The target is glycine cleavage system H protein from Alphaproteobacteria.

Target sequence: MSIVRFNDNHQWVRLDGSEAVVGITDYAQTQLGEIVHVDLPQVGKRVEQAREVAAIESVKVANELLAPLSGEVTGVNTALNDDPAKINGDPMGKGWLFKLRLADAKEFDALLDEEAYKRFVNALGTTNL

Starting binder sequence: SEELRRRIERLVAREMRQFVEHLRGYKRRRGGEPSDAEKAGRLRRALARLEYHIEEARREAAQ

Computed backbone of the complex, before any changes:
């Protein structure tokens, strides 16, 4: 059974054993607008939490994406090279970005669960409806 | 208007900075230099974003 957690940079992480799949949340893709390009990391690259790992561009903005967790890149979603808008349509499914083999399981345990992430996002809207 | 012109100048400056930072970040993520085609693609998308924001600024100034 996989577990999904989030960070305050609006990334989700689905962990199944030692394989972590990473993407951006529905809130993030809504804020960015139509995604037109992604620059994914090289498979085999070792990354450290909070260091730049990828880049994402929309019709409105260009942002760097930071590694949510430390590990080694084990896969990237090459379908996004031809159709980056999959991120808009299915951000937590077909819009996944890359996979990591985790170096430090404690980093995952420190991420937000879904309820905590929802509270975090609600606070950003300047109202607590 | 002068406010619109200044806003446009800030938008251009931002896109130029992001373009340079993207090229630097590419080397960090990929370990090498982007090809001419990759640089051209990034520039085209930056210009499209700039056009989007200039059009938005003009619409807001017309309110």
């Amino acid at each position: 059974m996989s577990i999904v957690r989030f960070n305050d940079n609006h990334q989700w992480v689905r962990l199944d054993g030692s394989e972590a799949v990473v993407g951006i949340t529905d809130y993030a893709q809504t804020q960015l607008g139509e995604i037109v390009h992604v620059d994914l990391p090289q498979v085999g690259k070792r990354v450290e939490q909070a260091r730049e790992v990828a880049a994402i561009e929309s019709v409105k903005v260009a942002n760097e994406l930071l590694a949510p967790l430390s590990g080694e890149v084990t896969g990237v979603n090459t379908a996004l090279n031809d159709d980056p808008a999959k991120i808009n349509g299915d951000p937590m499914g077909k819009g996944w970005l890359f996979k990591l083999r985790l170096a430090d399981a404690k980093e995952f345990d420190a991420l937000l669960d879904e309820e905590a992430y929802k509270r975090f996002v609600n606070a950003l809207g300047t109202t607590n409806l | 208007s002068e406010e619109l012109r200044r806003r446009i100048e800030r938008l251009v400056a931002r896109e130029m900075r992001q373009f340079v930072e993207h090229l630097r970040g590419y080397k960090r993520r990929r370990g090498g230099e982007p090809s001419d085609a990759e640089k051209a693609g990034r520039l085209r998308r930056a210009l499209a974003r700039l056009e989007y924001h200039i059009e938005e600024a003009r619409r807001e100034a017309a309110q």

Everything below, structures and outcomes alike, is computed: each complex is a predicted structure judged at its binding interface, and nothing has been measured in a laboratory.

## Variant 1: H53→I

H53 sits on the binder's second helix. Its side chain hydrogen-bonds to the backbone of target K60 and rests against that lysine. Characterise the effect of the mutation H53→I on predicted binding to the target.

Result: Predicted binding suffers badly, so the starting design stays the best so far. I53 hardly meets K60. Isoleucine's side chain cannot hydrogen-bond, which probably explains much of the loss.

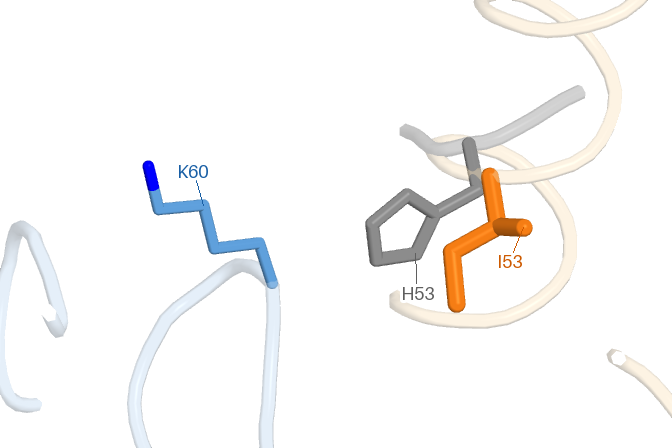
Close-up of H53→I near target K60, with the old side chain gray, the new one orange and the target's residue blue. These views use one predicted model apiece and draw its polar contacts as dashes; the description keeps to bonds found in a majority of the models.

## Variant 2: H53→N

The same histidine, with the same hold on target K60, now gives way to a smaller polar residue. Does H53→N leave the predicted affinity of the binder intact?

Result: No, predicted affinity actually increases, and N53 is carried forward. N53 keeps the hydrogen bond to the K60 backbone, and binder R14 gains one there too. A compact polar side chain seems to suit this spot, though the contacts do not fully show why it beats histidine.

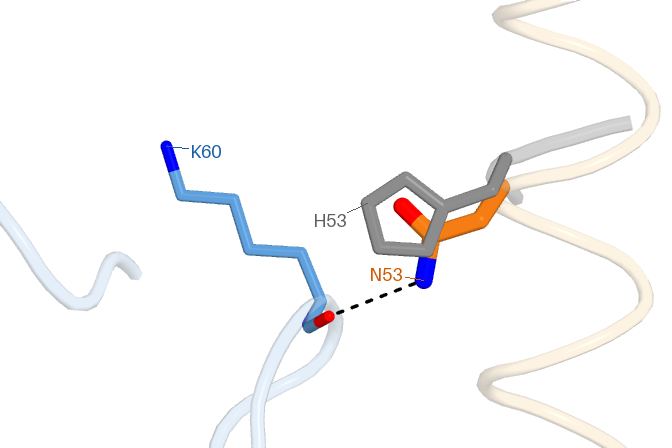
Close-up of H53→N near target K60.

## Variant 3: H22→M

H22, on the binder's first helix, lies against target D39. Is predicted binding diminished in the H22→M variant?

Result: No, it is undiminished, but not better either, so the best design so far is unchanged. M22 turns to target A55, A62, N63 and E64. Binder R28 and R42 gain salt bridges to target E64 and D39, while R14 loses its hydrogen bond to K60 and R42 its packing on E57. These gains and losses may roughly cancel.

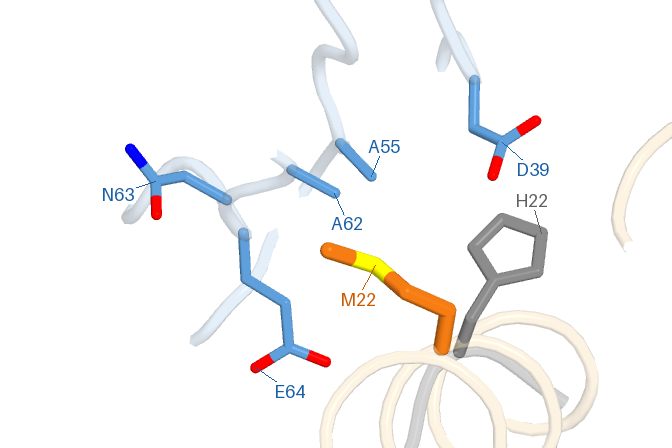
Close-up of H22→M near target D39, A55, A62, N63 and E64.

## Variant 4: R30→H

R30, on helix 1, forms a salt bridge with target D39 and hydrogen-bonds to the backbone of target L40. Characterise the effect of R30→H on predicted binding.

Result: Predicted binding improves, and H30 joins N53 in the best design so far. H30 hydrogen-bonds to D39 and packs on it, but no longer reaches L40. The contact list alone does not explain the gain; perhaps the smaller, aromatic side chain simply fits better beside D39.

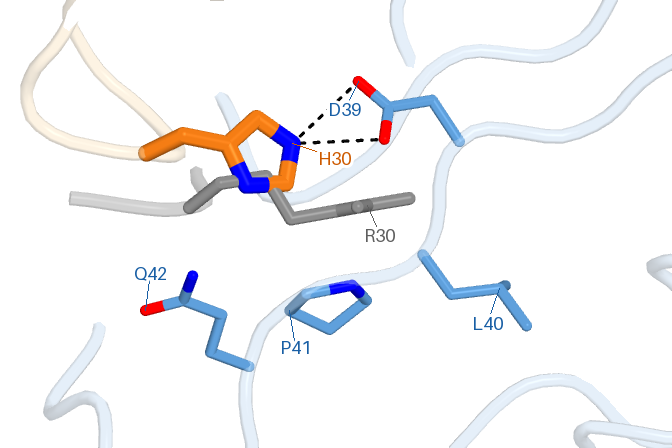
Close-up of R30→H near target D39, L40, P41 and Q42.

## Variant 5: R45→Y

On helix 2, R45 hydrogen-bonds to target H37, packs on H37 and E57, and forms a salt bridge with E57. Does R45→Y leave the binder's predicted affinity intact?

Result: Yes, predicted affinity is about the same, and R45 stays. The binder, however, is modelled in a different pose, where Y45 hydrogen-bonds to target H10 and packs on L124. The result therefore says little about tyrosine beside H37 and E57, and the contacts do not explain the near tie.

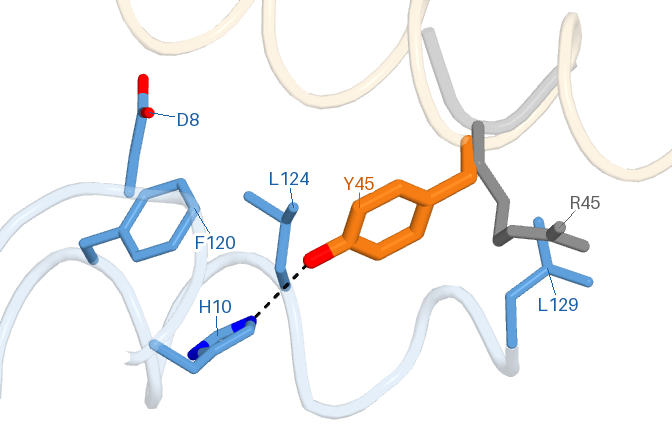
Close-up of R45→Y with the old binder laid onto the new pose, near target D8, H10, F120, L124 and L129.

## Variant 6: R49→Y

R49, also on helix 2, forms a salt bridge with target E57 and packs along V59, K60 and V61. Is predicted binding diminished in the R49→Y variant?

Result: Yes, severely, and R49 is kept. The prediction does not settle on a reliable placement, so no new contacts can be read from it. Tyrosine has no positive charge to offer E57, a likely part of the problem.

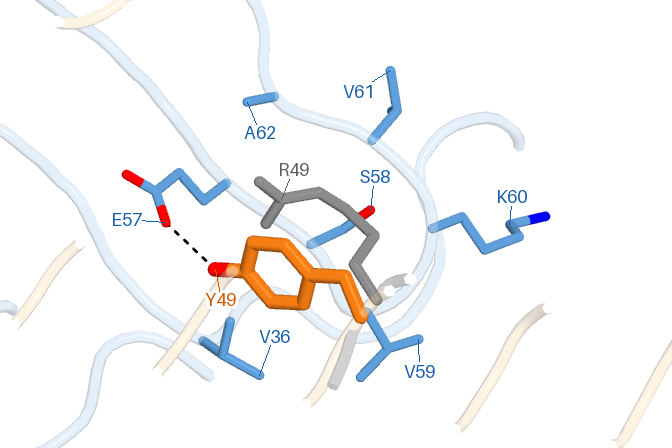
Close-up of R49→Y near target V36, E57, S58, V59, K60, V61 and A62.

## Variant 7: Q18→E with R29→K

Both mutations are on helix 1. Q18 hydrogen-bonds to the backbone of target A62 and packs there. R29 forms salt bridges with target D39 and E52 and packs on E52, V53 and A54. Characterise the effect of the pair on predicted binding.

Result: Predicted binding suffers, and neither mutation is kept. E18 still packs on A62 but loses the hydrogen bond. K29 keeps its packing and its salt bridge to D39, but pairs with E64 instead of E52. The lost hydrogen bond may contribute, yet the two changes cannot be separated.

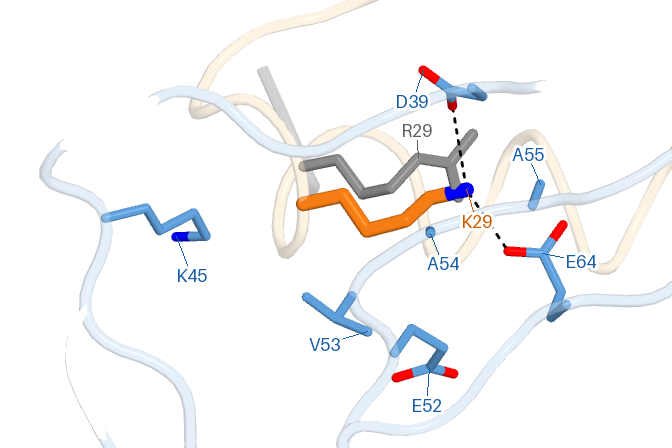
Close-up of R29→K near target D39, K45, E52, V53, A54, A55 and E64.

## Variant 8: G25→K with N53→S

G25, on helix 1, only grazes target E52. N53, on helix 2, hydrogen-bonds to the K60 backbone and packs on K60. Does this pair leave predicted affinity intact?

Result: No, predicted affinity drops, and the best design so far stands. K25 packs on target E52 and E64 and forms a salt bridge with E64, but S53 has little contact with K60. Binder R14 and Q18 also lose their hydrogen bonds to the backbones of K60 and A62. One new salt bridge apparently does not repay those losses.

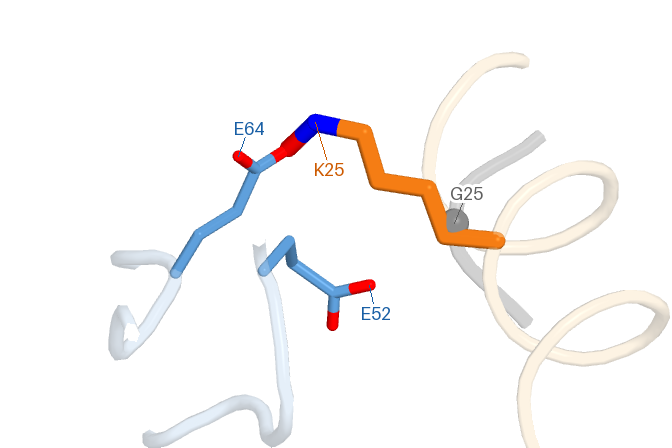
Close-up of G25→K near target E52 and E64.

## Variant 9: R42→M with R49→H

Both arginines are on helix 2, and both form salt bridges with target E57. R42 also packs on E57, while R49 packs on V59, K60 and V61. Is predicted binding diminished in this variant?

Result: Yes, by a large margin, and both arginines stay. M42 finds no lasting contact with the target. H49 hydrogen-bonds to E57 and to the backbone of S58, and packs on E57, K60, V61 and A62. Even so, both salt bridges to E57 are gone, which probably matters, though the pair hides each mutation's share.

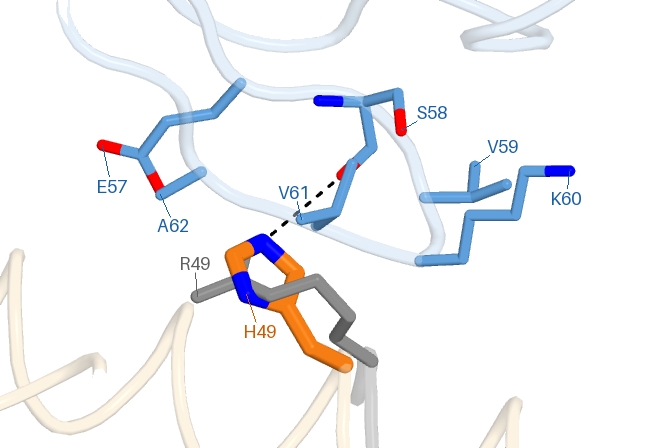
Close-up of R49→H near target E57, S58, V59, K60, V61 and A62.

## Variant 10: R29→E

R29 is tested alone here, with its salt bridges to target D39 and E52 and its packing on E52, V53 and A54. Characterise the effect of R29→E on predicted binding.

Result: Predicted binding suffers, so R29 remains. E29 forms a salt bridge with target K45, and its backbone hydrogen-bonds there, but it also sits close to E52. Two negative charges repel, a plausible cost on top of the lost arginine contacts. Binder H30 loses its hold on D39 as well.

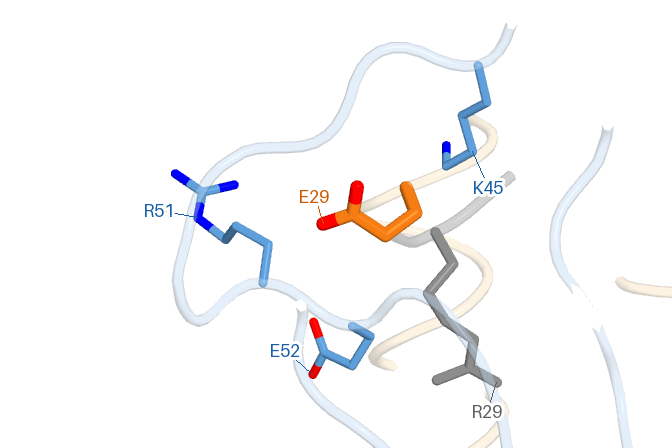
Close-up of R29→E with the old binder laid onto the new pose, near target K45, R51 and E52.

## Variant 11: L23→F with N53→Q

L23, on helix 1, has no steady contact with the target. N53 holds K60 through packing and a hydrogen bond to its backbone. Does this pair leave predicted affinity intact?

Result: No, predicted affinity drops sharply, and both old residues stay. F23 also lacks steady target contact. Q53 packs on K60 without the hydrogen bond; its longer side chain may fit less well. The contacts cannot say how much F23 adds to the loss.

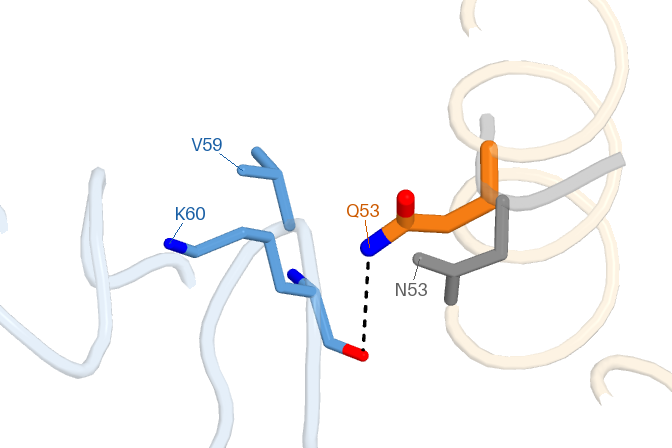
Close-up of N53→Q near target V59 and K60.

## Variant 12: E21→K with R45→F

E21, on helix 1, lies near target E64, a pairing of like charges. R45, on helix 2, hydrogen-bonds to H37, packs on H37 and E57, and forms a salt bridge with E57. Is predicted binding diminished?

Result: Yes, heavily, and the best design so far is unchanged. K21 packs on E64, removing the clash of charges. F45 packs on target V36 and H37 but cannot form a salt bridge with E57. That loss is a likely factor, though the mutations were not tested apart.

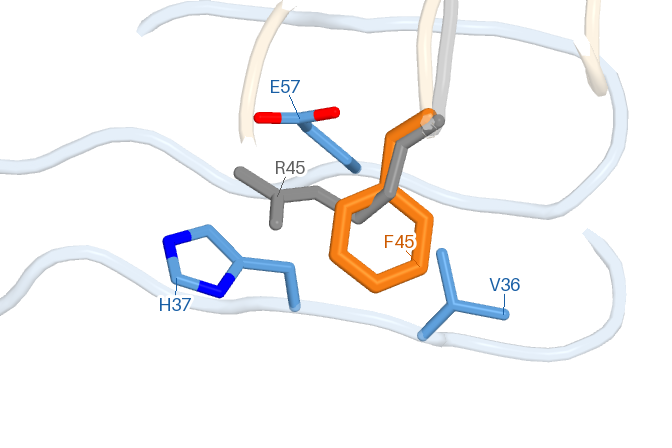
Close-up of R45→F near target V36, H37 and E57.

## Variant 13: R14→K with Y26→D

Both positions are on helix 1. R14 hydrogen-bonds to the backbone of target K60, and Y26 packs on target D39. Characterise the effect of the pair on predicted binding.

Result: Predicted binding suffers greatly, and neither mutation is kept. K14 has no steady target contact, while D26 places a negative charge near D39. Repulsion there is a reasonable suspect, but the lost R14 contact may count too.

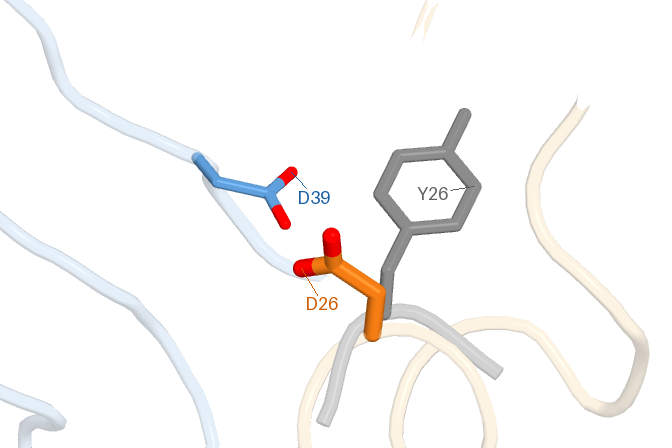
Close-up of Y26→D near target D39.

## Variant 14: E21→L with R49→Y

E21 again starts near target E64, and R49 again holds E57 by a salt bridge while packing on V59, K60 and V61. Does this pair leave predicted affinity intact?

Result: No, predicted affinity falls steeply, and the best design so far stands. L21 scarcely meets E64. Y49 hydrogen-bonds to E57 and packs on V36, E57 and V59, but supplies no positive charge. That fits the earlier loss with R49→Y alone, although L21's share is unknown.

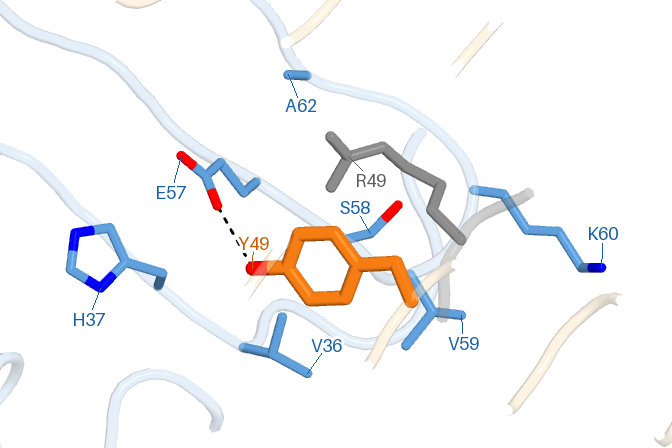
Close-up of R49→Y near target V36, H37, E57, S58, V59, K60 and A62.

## Variant 15: H22→M with R42→Y

In the best design so far, H22 has no steady target contact. R42 packs on target E57 and forms a salt bridge with it. Is predicted binding diminished in this variant?

Result: No; it is enhanced, and both mutations are carried forward. M22 lightly touches A55, A62, N63 and E64. Y42 still packs on E57 without the salt bridge, and binder R45 and R49 may already supply enough charge there. H22→M made little difference alone in an earlier design, but the pair's gain cannot be assigned to either mutation.

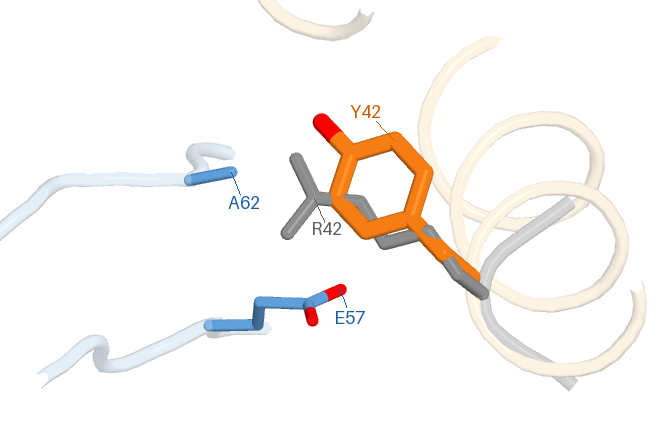
Close-up of R42→Y near target E57 and A62.

## Variant 16: L43→A

L43, on helix 2, makes no steady contact with the target. Characterise the effect of L43→A on predicted binding.

Result: Predicted binding is essentially unaltered, and L43 stays. A43 does not touch the target either, in keeping with the small effect. Binder M22 now packs on target A62, with no clear benefit.

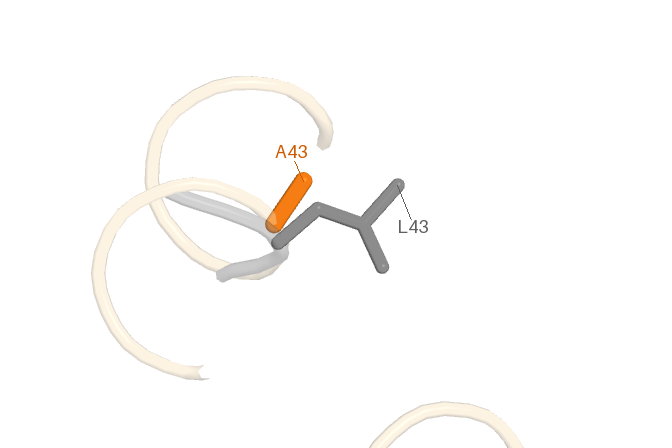
Close-up of L43→A, with no target residue close enough to be drawn.

## Variant 17: R29→S

R29 now forms salt bridges with target D39 and E64, hydrogen-bonds to K45 through its backbone, and packs on E52, V53 and A54. Does R29→S leave predicted affinity intact?

Result: No, predicted affinity drops sharply, and R29 is retained. S29 packs only on V53. Serine is short and uncharged, so it probably cannot replace arginine among these acidic residues.

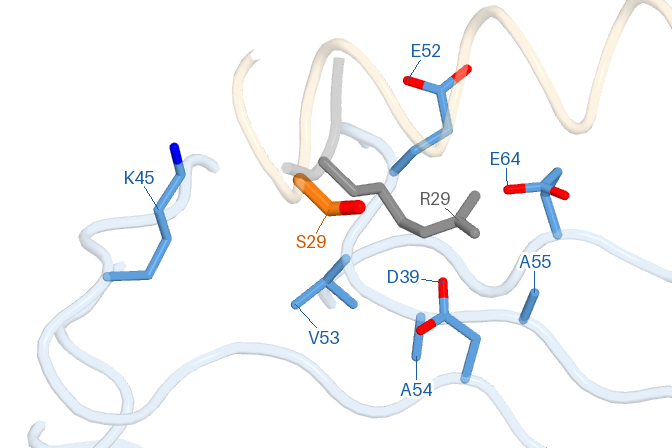
Close-up of R29→S near target D39, K45, E52, V53, A54, A55 and E64.

## Variant 18: M22→A with R49→M

M22 lightly touches target A55, A62, N63 and E64. R49 keeps its salt bridge to E57 and its packing on V59, K60 and V61. Is predicted binding diminished?

Result: Yes, very much so, and both old residues stay. A22 has no steady target contact. M49 packs on K60, V61 and A62 but carries no charge for E57, a likely weakness, though A22 may also contribute.

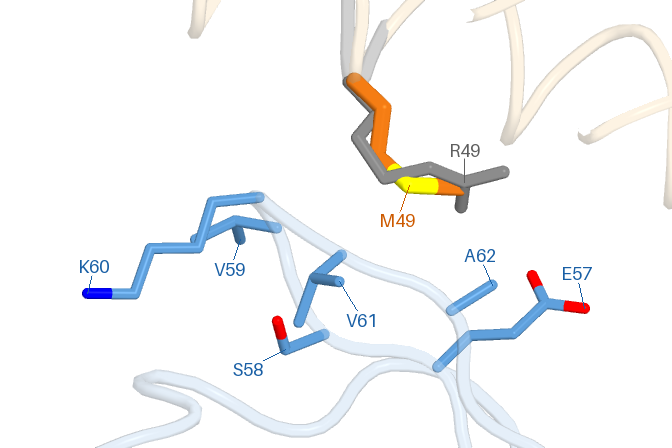
Close-up of R49→M near target E57, S58, V59, K60, V61 and A62.

## The overall best design

The best design is variant 15, carrying H53→N, R30→H, H22→M and R42→Y. It is predicted to be far better than the start.

Final binder sequence: SEELRRRIERLVAREMRQFVEMLRGYKRRHGGEPSDAEKAGYLRRALARLEYNIEEARREAAQ

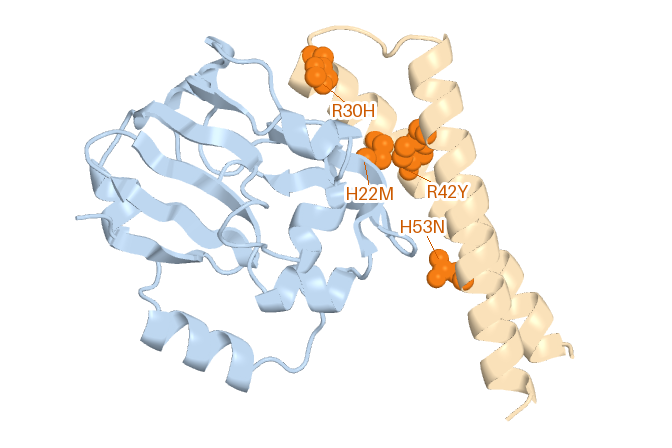
The whole final complex, with the target pale blue, the binder pale orange and the side chains that differ from the start as orange spheres.

## What this target wants from a binder

The predictions favor a binder that answers the target's acidic residues, D39, E52, E57 and E64, with well-placed positive charge. Arginine is the best choice tried at positions 29 and 49. At 29, glutamate and serine alone both lose, and lysine loses alongside another mutation. At 49, tyrosine loses alone, and histidine and methionine lose in pairs. Arginine also looks sound at 45, though less certainly: tyrosine there ties in another pose, and phenylalanine was tested only in a pair.

More positive charge is not always better. Histidine is favored over arginine at 30, beside D39, and tyrosine is acceptable at 42, against E57, in a pair that improves the prediction.

Position 53 needs a compact polar side chain that hydrogen-bonds to the K60 backbone. Asparagine does this best; isoleucine fails alone, while serine and glutamine lose in pairs. Glutamine at 18, reaching the A62 backbone, also seems worth keeping, while methionine at 22 has at most a modest role.

What to avoid, above all, is giving up the arginines at 29 and 49. Negative charge facing the acidic patch is also a poor bet: it loses at 29, and it appears in the losing pair at 26. Finally, a new contact is no guarantee: several variants gain one and are still predicted to bind less well.